Scientist: What is the target?

Colleague: A DUF306 domain-containing protein from Corynebacterium, possibly just one domain of it. The site takes in a loop, its neighboring strands and a nearby helix. All structures and binding effects here are computed, not measured.

Scientist: The target sequence is: MKRALLLAPVMLLAACSSPQQWHVVGVYTDPEAPVARNTGGASVTFSGSSFSGTTGCAEVSGEFEGDDTVRLHDVTVGDPGDCAGWGRHIHDQLVPLLHDDTEFTVTRPTDTDLVLTLLSDAVDAPAVKLRTW

The starting minibinder, our first baseline, is: GKIGDYDFTKKEKDFYTLYRADFDTYKEAEKAYEEILKYVKKQNFKYEDAGLPGSEFFSVDEDIFIEVRISKLKDENGKEYYRLVIFLIDFKNQ

This is the structural model for those sequences.
Amino acid sequence: MKRALLLAPVMLLAACSSPQQWHVVGVYTDPEAPVARNTGGASVTFSGSSFSGTTGCAEVSGEFEGDDTVRLHDVTVGDPGDCAGWGRHIHDQLVPLLHDDTEFTVTRPTDTDLVLTLLSDAVDAPAVKLRTW
Amino acid sequence: GKIGDYDFTKKEKDFYTLYRADFDTYKEAEKAYEEILKYVKKQNFKYEDAGLPGSEFFSVDEDIFIEVRISKLKDENGKEYYRLVIFLIDFKNQ
Repeated sequence: MKRALLLAPVMLLAACSSPQQWHVVGVYTDPEAPVARNTGGASVTFSGSSFSGTTGCAEVSGEFEGDDTVRLHDVTVGDPGDCAGWGRHIHDQLVPLLHDDTEFTVTRPTDTDLVLTLLSDAVDAPAVKLRTW
Repeated sequence: GKIGDYDFTKKEKDFYTLYRADFDTYKEAEKAYEEILKYVKKQNFKYEDAGLPGSEFFSVDEDIFIEVRISKLKDENGKEYYRLVIFLIDFKNQ
């Protein structure tokens, strides 16, 4: 058996071993609040139908169902403590969206971008933009 | 109050002040938006990508920021209108 064949299985295992982390790069939930921007604070990882991550201030986890429209359930948001600044702002913008039965329309502008838009009849519905790298 | 030729409503919040003006059309909102951005860009603040369409974001320093945004909204009768908002963001007292 050639050495090249043995290396291929190792490369495949390494590629499958790390869930992809999605970083929150923008949150828009209120037309009278500034956009909550985040450079490296808030993020989420998906595993099967589960998600876990951070708001920048608090741990968050839960379950979801669906694909082009997703509904959340079993959502838990931890205590943000004394978090302040941009981290507190993005946390405060995310919390109203992080509860059971929240529904999002999912769009994928690119392979590395996700936009979760709150399912509503509002013209300017709340949205969370995620990016992976 | 007035900013340039436009009447803005001022609201103060815990870490930011917003100034807003509403317009019947996108073209009028965009005109005001471009005029305000011209003044902001003359201050040589650091531009940062806000990640949302219609939002321009600037860092004055590590704790002070400016956002200028056009939003499309609906009134109580379902008629669409356009809102220009200027956010002056100050985290120094958080």

How do they meet?

Colleague: The binder's sheet lies against the target loop from D30 to R37, with further contacts around the target's W86 and V123.

Scientist: Take P to M at binder position 53, with S to K at 71. What happens?

Colleague: The pair is predicted to improve binding. The loop proline has no steady partner, whereas methionine spreads over the target's G26, V27, Y28, V35, A127 and K129. On a binder strand, serine only grazes Y28 and D124, while the longer, positive lysine forms a salt bridge with D124. Either could contribute, and both enter the baseline.

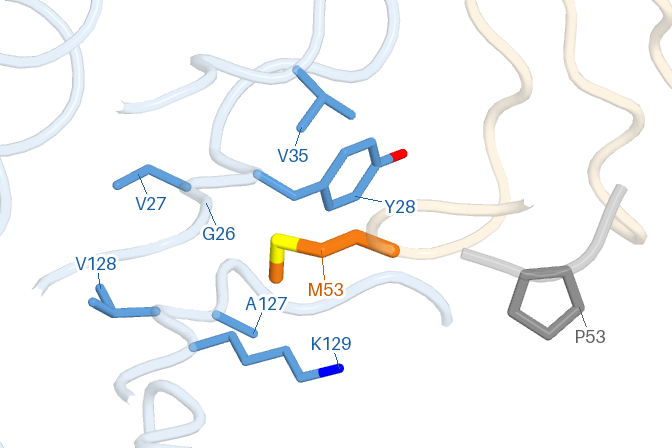
P to M at 53 near target G26 to Y28, V35 and A127 to K129, with the old side chain gray, the new one orange and target residues blue. Here and below, any dashes link polar atoms that lie close in one sampled model; the text follows the consensus of the predictions, so the two can differ.

Scientist: What about R to Y at position 20?

Colleague: The calculation strongly disfavors it. This strand arginine forms a salt bridge with the target's E32, and with tyrosine no reliable binding arrangement emerges. A neutral ring presumably cannot replace that charge pairing.

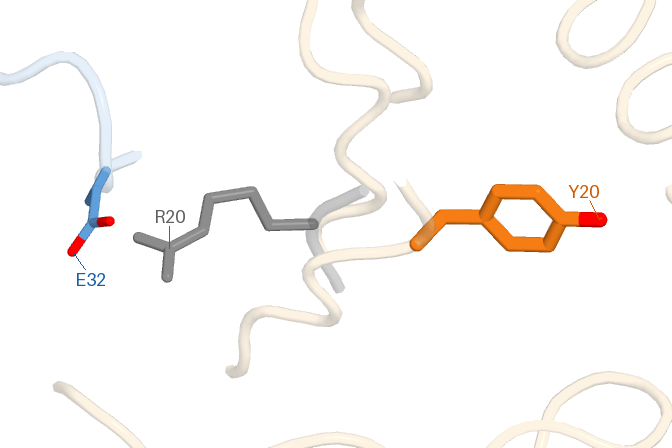
R to Y at 20 near target E32, overlaid on the baseline pose.

Scientist: And L to D at position 52, together with E to D at 67?

Colleague: A large predicted loss. The binder's loop residue L52 rests on target V35 and R37, while strand residue E67 touches P34 and V35 and hydrogen-bonds to the V35 backbone. The mutant cannot be placed with confidence. Charging a hydrophobic contact or shortening the glutamate could each be responsible.

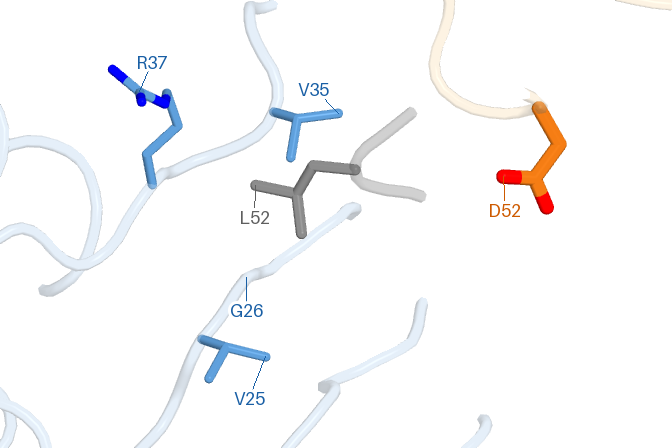
L to D at 52 near target V25, G26, V35 and R37, overlaid on the baseline pose.

Scientist: Suppose we make E to Y at position 48 and F to Y at 87.

Colleague: That design scores far below the baseline, and its pose is uncertain. Both positions lie on strands. E48 only brushes the target's R37, but F87 covers E32, A33 and P34. An added hydroxyl may fit poorly there, though the two mutations cannot be separated.

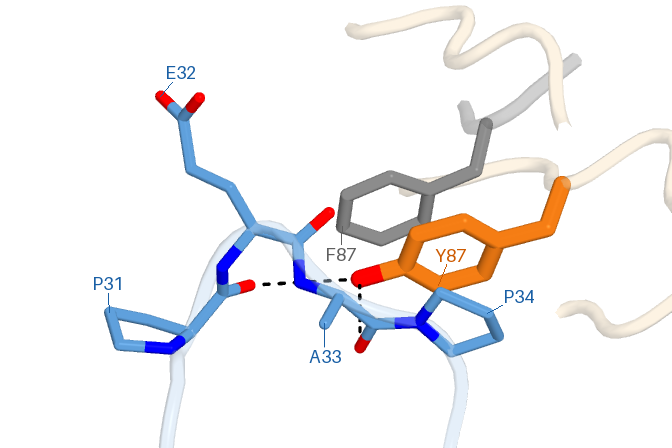
F to Y at 87 near target P31 to P34.

Scientist: How does Y to M at position 16 fare?

Colleague: It is predicted to impair binding severely. From its strand, the tyrosine lies against target A33 and P34 and hydrogen-bonds to the E32 backbone. Methionine offers neither ring nor hydroxyl, which may be why no dependable pose is found.

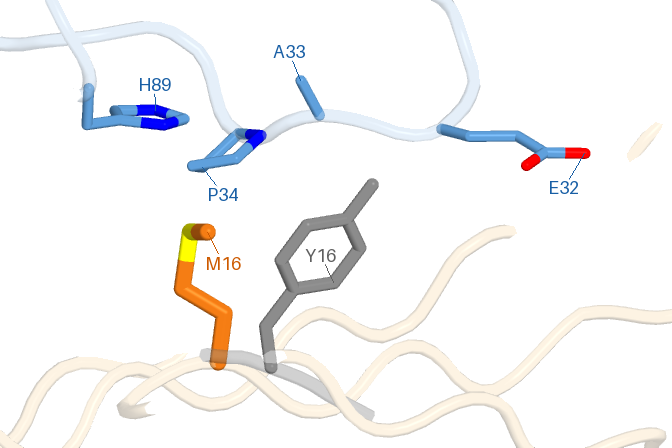
Y to M at 16 near target E32, A33, P34 and H89.

Scientist: What does E to W at position 67 do?

Colleague: The calculation disfavors it heavily, leaving the binder's placement unresolved. Glutamate's carboxylate can accept a hydrogen bond from the target's V35 backbone. Tryptophan cannot do the same, and may also be too bulky beside P34.

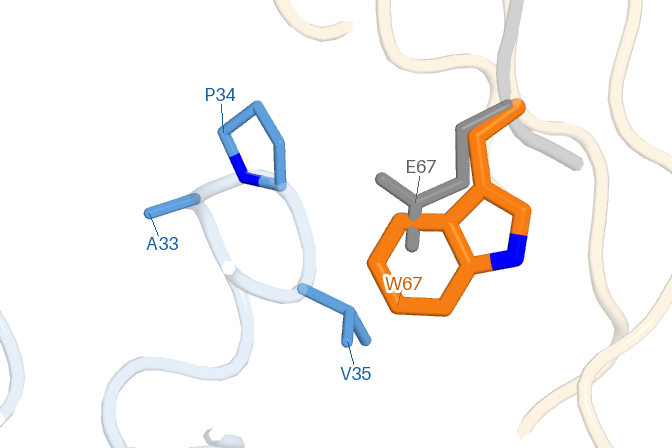
E to W at 67 near target A33, P34 and V35, overlaid on the baseline pose.

Scientist: And R to A at position 20?

Colleague: It is predicted to destabilize the complex greatly. The salt bridge to target E32 disappears, alanine finds no lasting partner, and the binder's L52 shifts off V35 and R37. Since a small residue and a large ring both score poorly, arginine's charge and reach probably matter more than bulk.

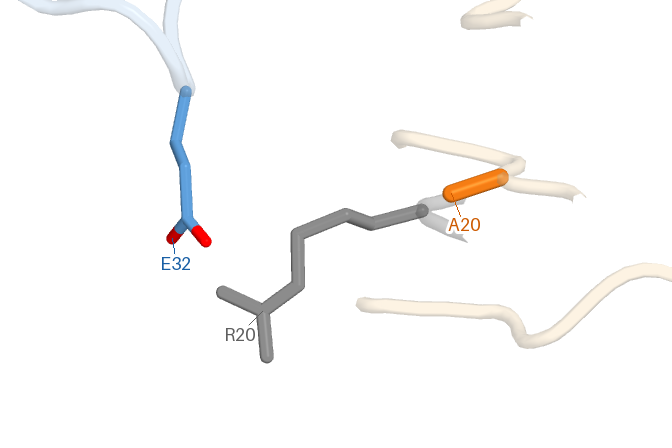
R to A at 20 near target E32.

Scientist: What about M to R at position 53?

Colleague: It scores below the baseline. Arginine keeps the contact with target Y28, and gains a salt bridge to D124 and a hydrogen bond to the A125 backbone. But it leaves the rest of methionine's patch, including V27, V35 and A127. That broad, largely nonpolar packing seems worth more than the new polar bonds.

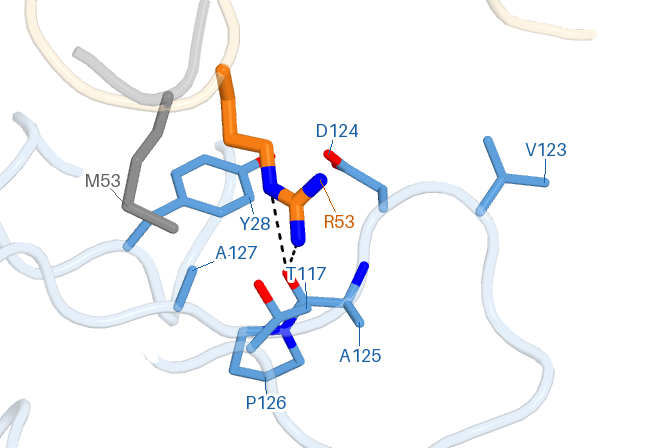
M to R at 53 near target Y28 and V123 to A127, with the old binder overlaid on the new pose.

Scientist: Consider L to K at position 18.

Colleague: The predicted loss is large. This strand leucine packs against the target's E32. Lysine forms a salt bridge with it instead, but the binder's K11 and R20 both lose theirs. The extra positive charge appears to compete for a glutamate that already has partners.

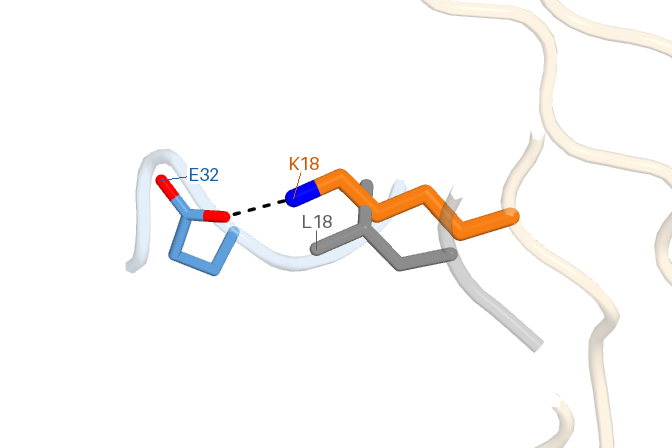
L to K at 18 near target E32.

Scientist: What comes of Y to L at position 39?

Colleague: The calculation favors it, so it joins the baseline. Neither residue at this helix position makes steady contact with the target. Elsewhere, the binder's R69 gains a hydrogen bond to the D30 backbone, K72 packs against V123, and L73 meets P31. Altered packing within the binder might reposition that strand, but the contacts do not establish the cause.

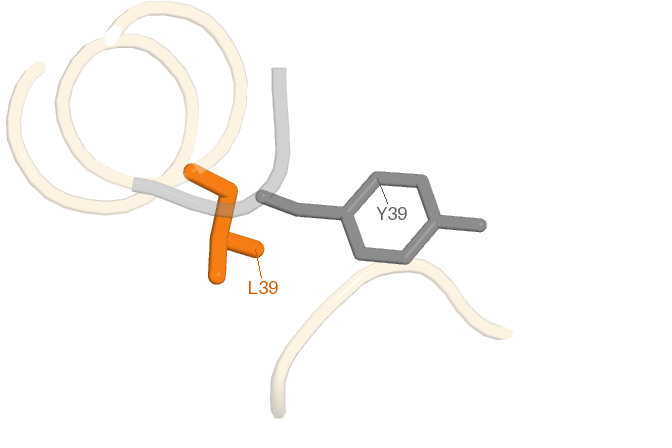
Y to L at 39, with no target residue close enough to draw.

Scientist: How about K to D at position 72?

Colleague: It scores far below the new baseline. Lysine, on that same strand, leans on the target's V123, a contact aspartate loses. The binder's M53 also comes off G26 and V27. Lysine's long hydrocarbon stem probably suits valine, while a short acid may be unwelcome near the target's D124.

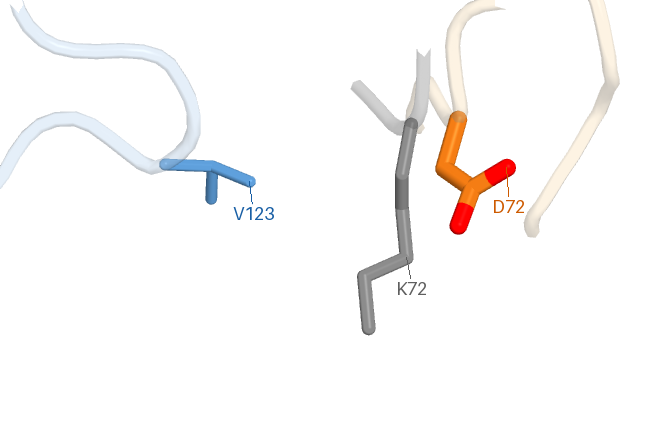
K to D at 72 near target V123.

Scientist: And K to D at position 71?

Colleague: That is predicted to impair binding. Lysine lies against target Y28 and pairs with D124. Aspartate gives up both and places a negative charge near D124, so attraction likely turns to repulsion.

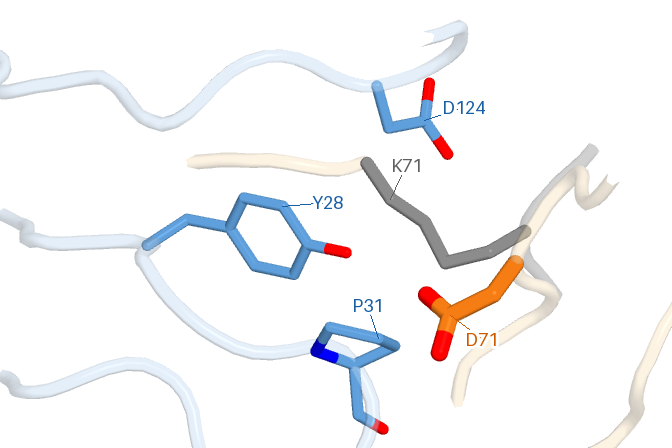
K to D at 71 near target Y28, P31 and D124.

Scientist: What if K to D at 71 comes with N to G at position 44?

Colleague: This design also scores below the baseline. Loop position 44 has no steady target contact with either residue, and here neither does D71. The shared feature of the two aspartate designs is therefore the loss of lysine's contacts with Y28 and D124, which may be costly even without a close charge clash.

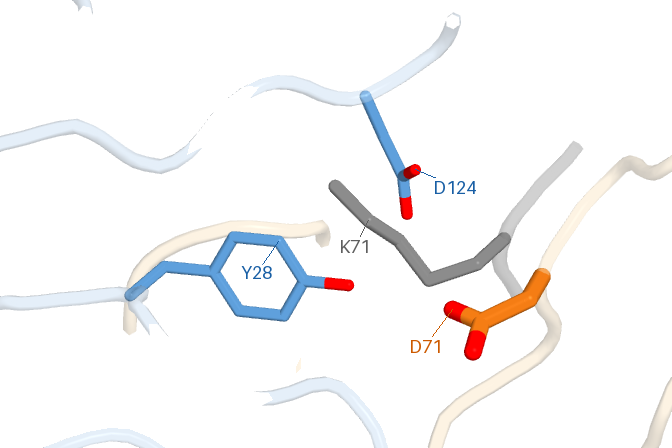
K to D at 71 near target Y28 and D124.

Scientist: What happens with R to Q at position 69?

Colleague: It is predicted to destabilize the complex substantially. This strand arginine rests on target Y28 and hydrogen-bonds to the backbone of D30, P31 and A33. Glutamine merely skims V35. It is shorter and has fewer hydrogen-bond donors, so it probably cannot gather the loop's carbonyls as arginine does.

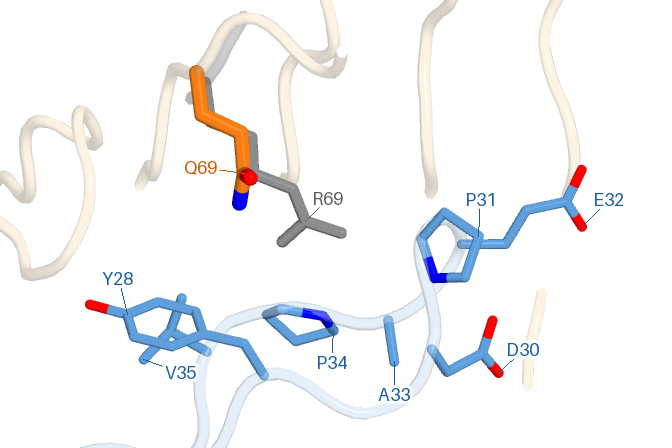
R to Q at 69 near target Y28 and D30 to V35.

Scientist: Now K to Y at position 13, combined with K to D at 71?

Colleague: The pair is strongly disfavored by the calculation. In a binder loop, Y13 hydrogen-bonds to target E32, where lysine had no steady contact. Meanwhile D71 sits near the like charge of D124, and the binder's D49 loses a salt bridge to R37. The contacts don't clearly explain why this scores worse than the aspartate alone.

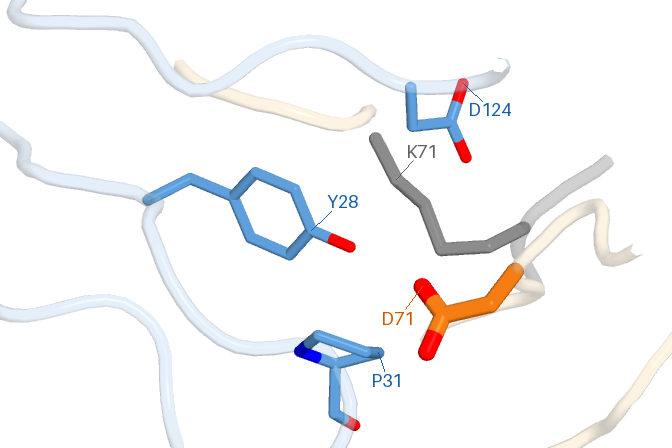
K to D at 71 near target Y28, P31 and D124.

Scientist: What about E to V at position 67?

Colleague: A large predicted loss, with no trustworthy pose. Valine could in principle pack against target P34 and V35, but its side chain cannot hydrogen-bond to the backbone. Taken with the tryptophan design and the paired design carrying aspartate, this suggests the position needs both glutamate's length and its acceptor group.

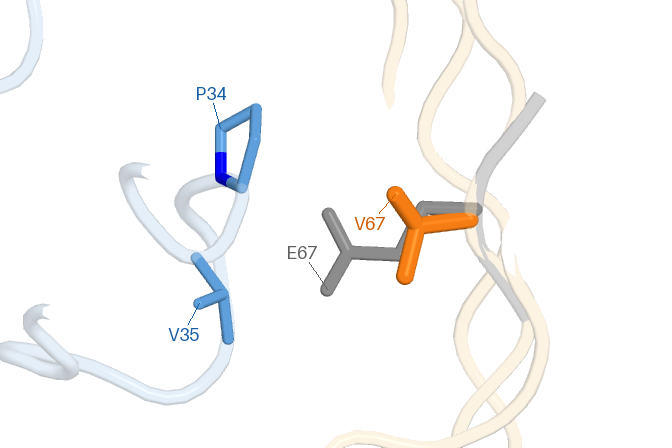
E to V at 67 near target P34 and V35, overlaid on the baseline pose.

Scientist: Take K to Y at position 13, with K to R at 41.

Colleague: Predicted binding is essentially unchanged, and the baseline stays. Y13 again hydrogen-bonds to target E32, while helix position 41 has no steady contact before or after. An added bond to an already well-partnered residue may bring little.

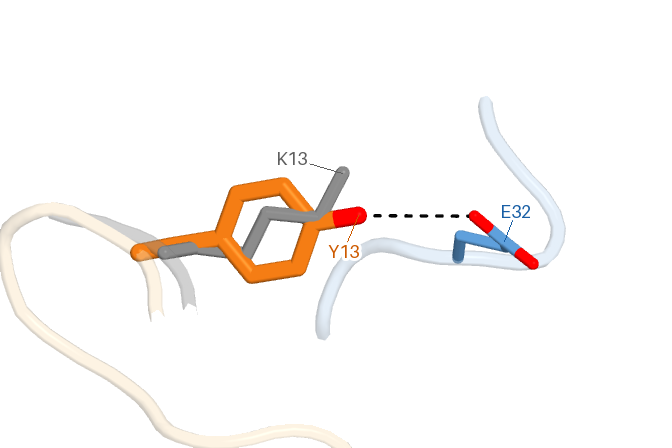
K to Y at 13 near target E32.

Scientist: How do F to G at position 15 and L to I at 52 fare?

Colleague: Together they are predicted to impair binding. Glycine removes the loop phenylalanine's contact with target H89. Isoleucine keeps G26 and V35 and trades R37 for V27 and A127 to K129, while the binder's M53 loses G26 and V27. The lost ring or competition between neighbors could each account for it.

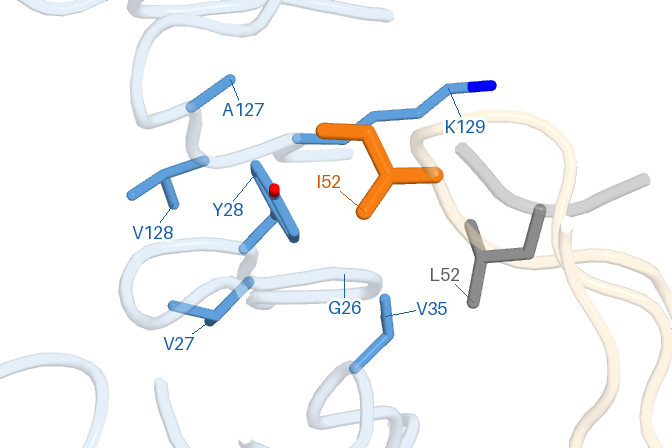
L to I at 52 near target G26 to Y28, V35 and A127 to K129, with the old binder overlaid on the new pose.

Scientist: And K to R at position 11, with R to Q at 69?

Colleague: That scores far below the baseline. The strand lysine's salt bridge with target E32 dwindles to a faint contact with arginine, despite the conserved charge. Q69 loses the backbone hydrogen bonds and hardly reaches Y28. Glutamine alone already gives a large predicted loss, so the effect of R11 remains unclear.

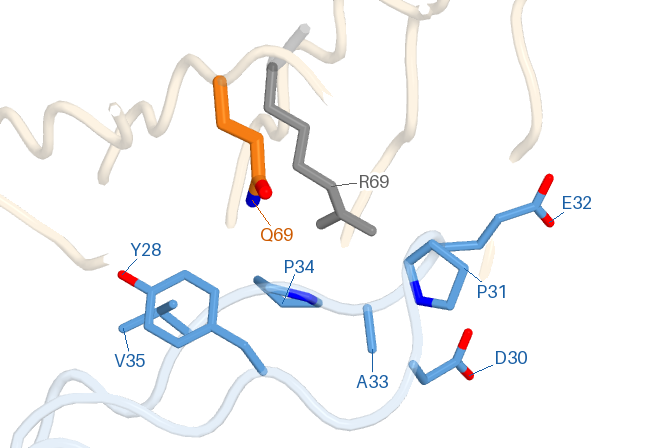
R to Q at 69 near target Y28 and D30 to V35.

Scientist: Which design comes out best overall?

Colleague: The one carrying L39, M53 and K71. It scores far above the start, with a confidently predicted interface. Its sequence is: GKIGDYDFTKKEKDFYTLYRADFDTYKEAEKAYEEILKLVKKQNFKYEDAGLMGSEFFSVDEDIFIEVRIKKLKDENGKEYYRLVIFLIDFKNQ

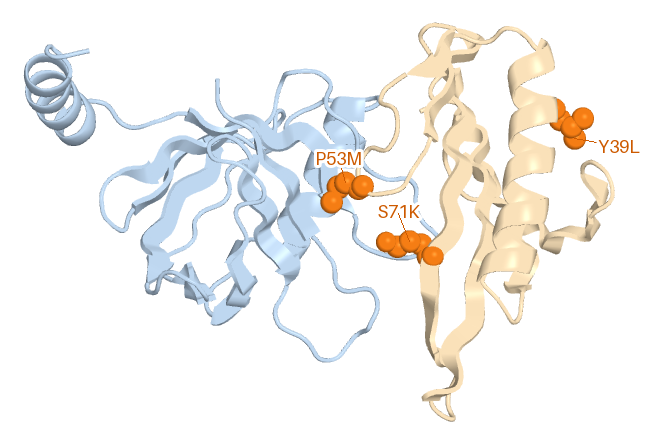
The final complex, with the target pale blue, the binder pale orange and the mutated side chains as orange spheres.

Scientist: So what does this target want from a binder?

Colleague: The predictions favor a close grip on the backbone of the target's D30 to V35 loop, supplied by the binder's Y16, E67 and R69, with F87 packed alongside. Around target E32, they favor keeping positive K11 and R20 with nonpolar L18.

They also favor a flexible hydrophobic side chain at binder position 53, covering target V27, Y28, V35 and A127, and lysines at 71 and 72, facing D124 and V123. Leucine at 39 is favored indirectly. The binder's F57, F65, I89 and F91 pack around target W86, though no mutation tests them.

The predictions argue against acids at 71 or 72, another positive charge at 18, and removing the groups that bond to the target's backbone. Above all, a new salt bridge or hydrogen bond is no guarantee of a predicted gain, especially when it displaces existing contacts.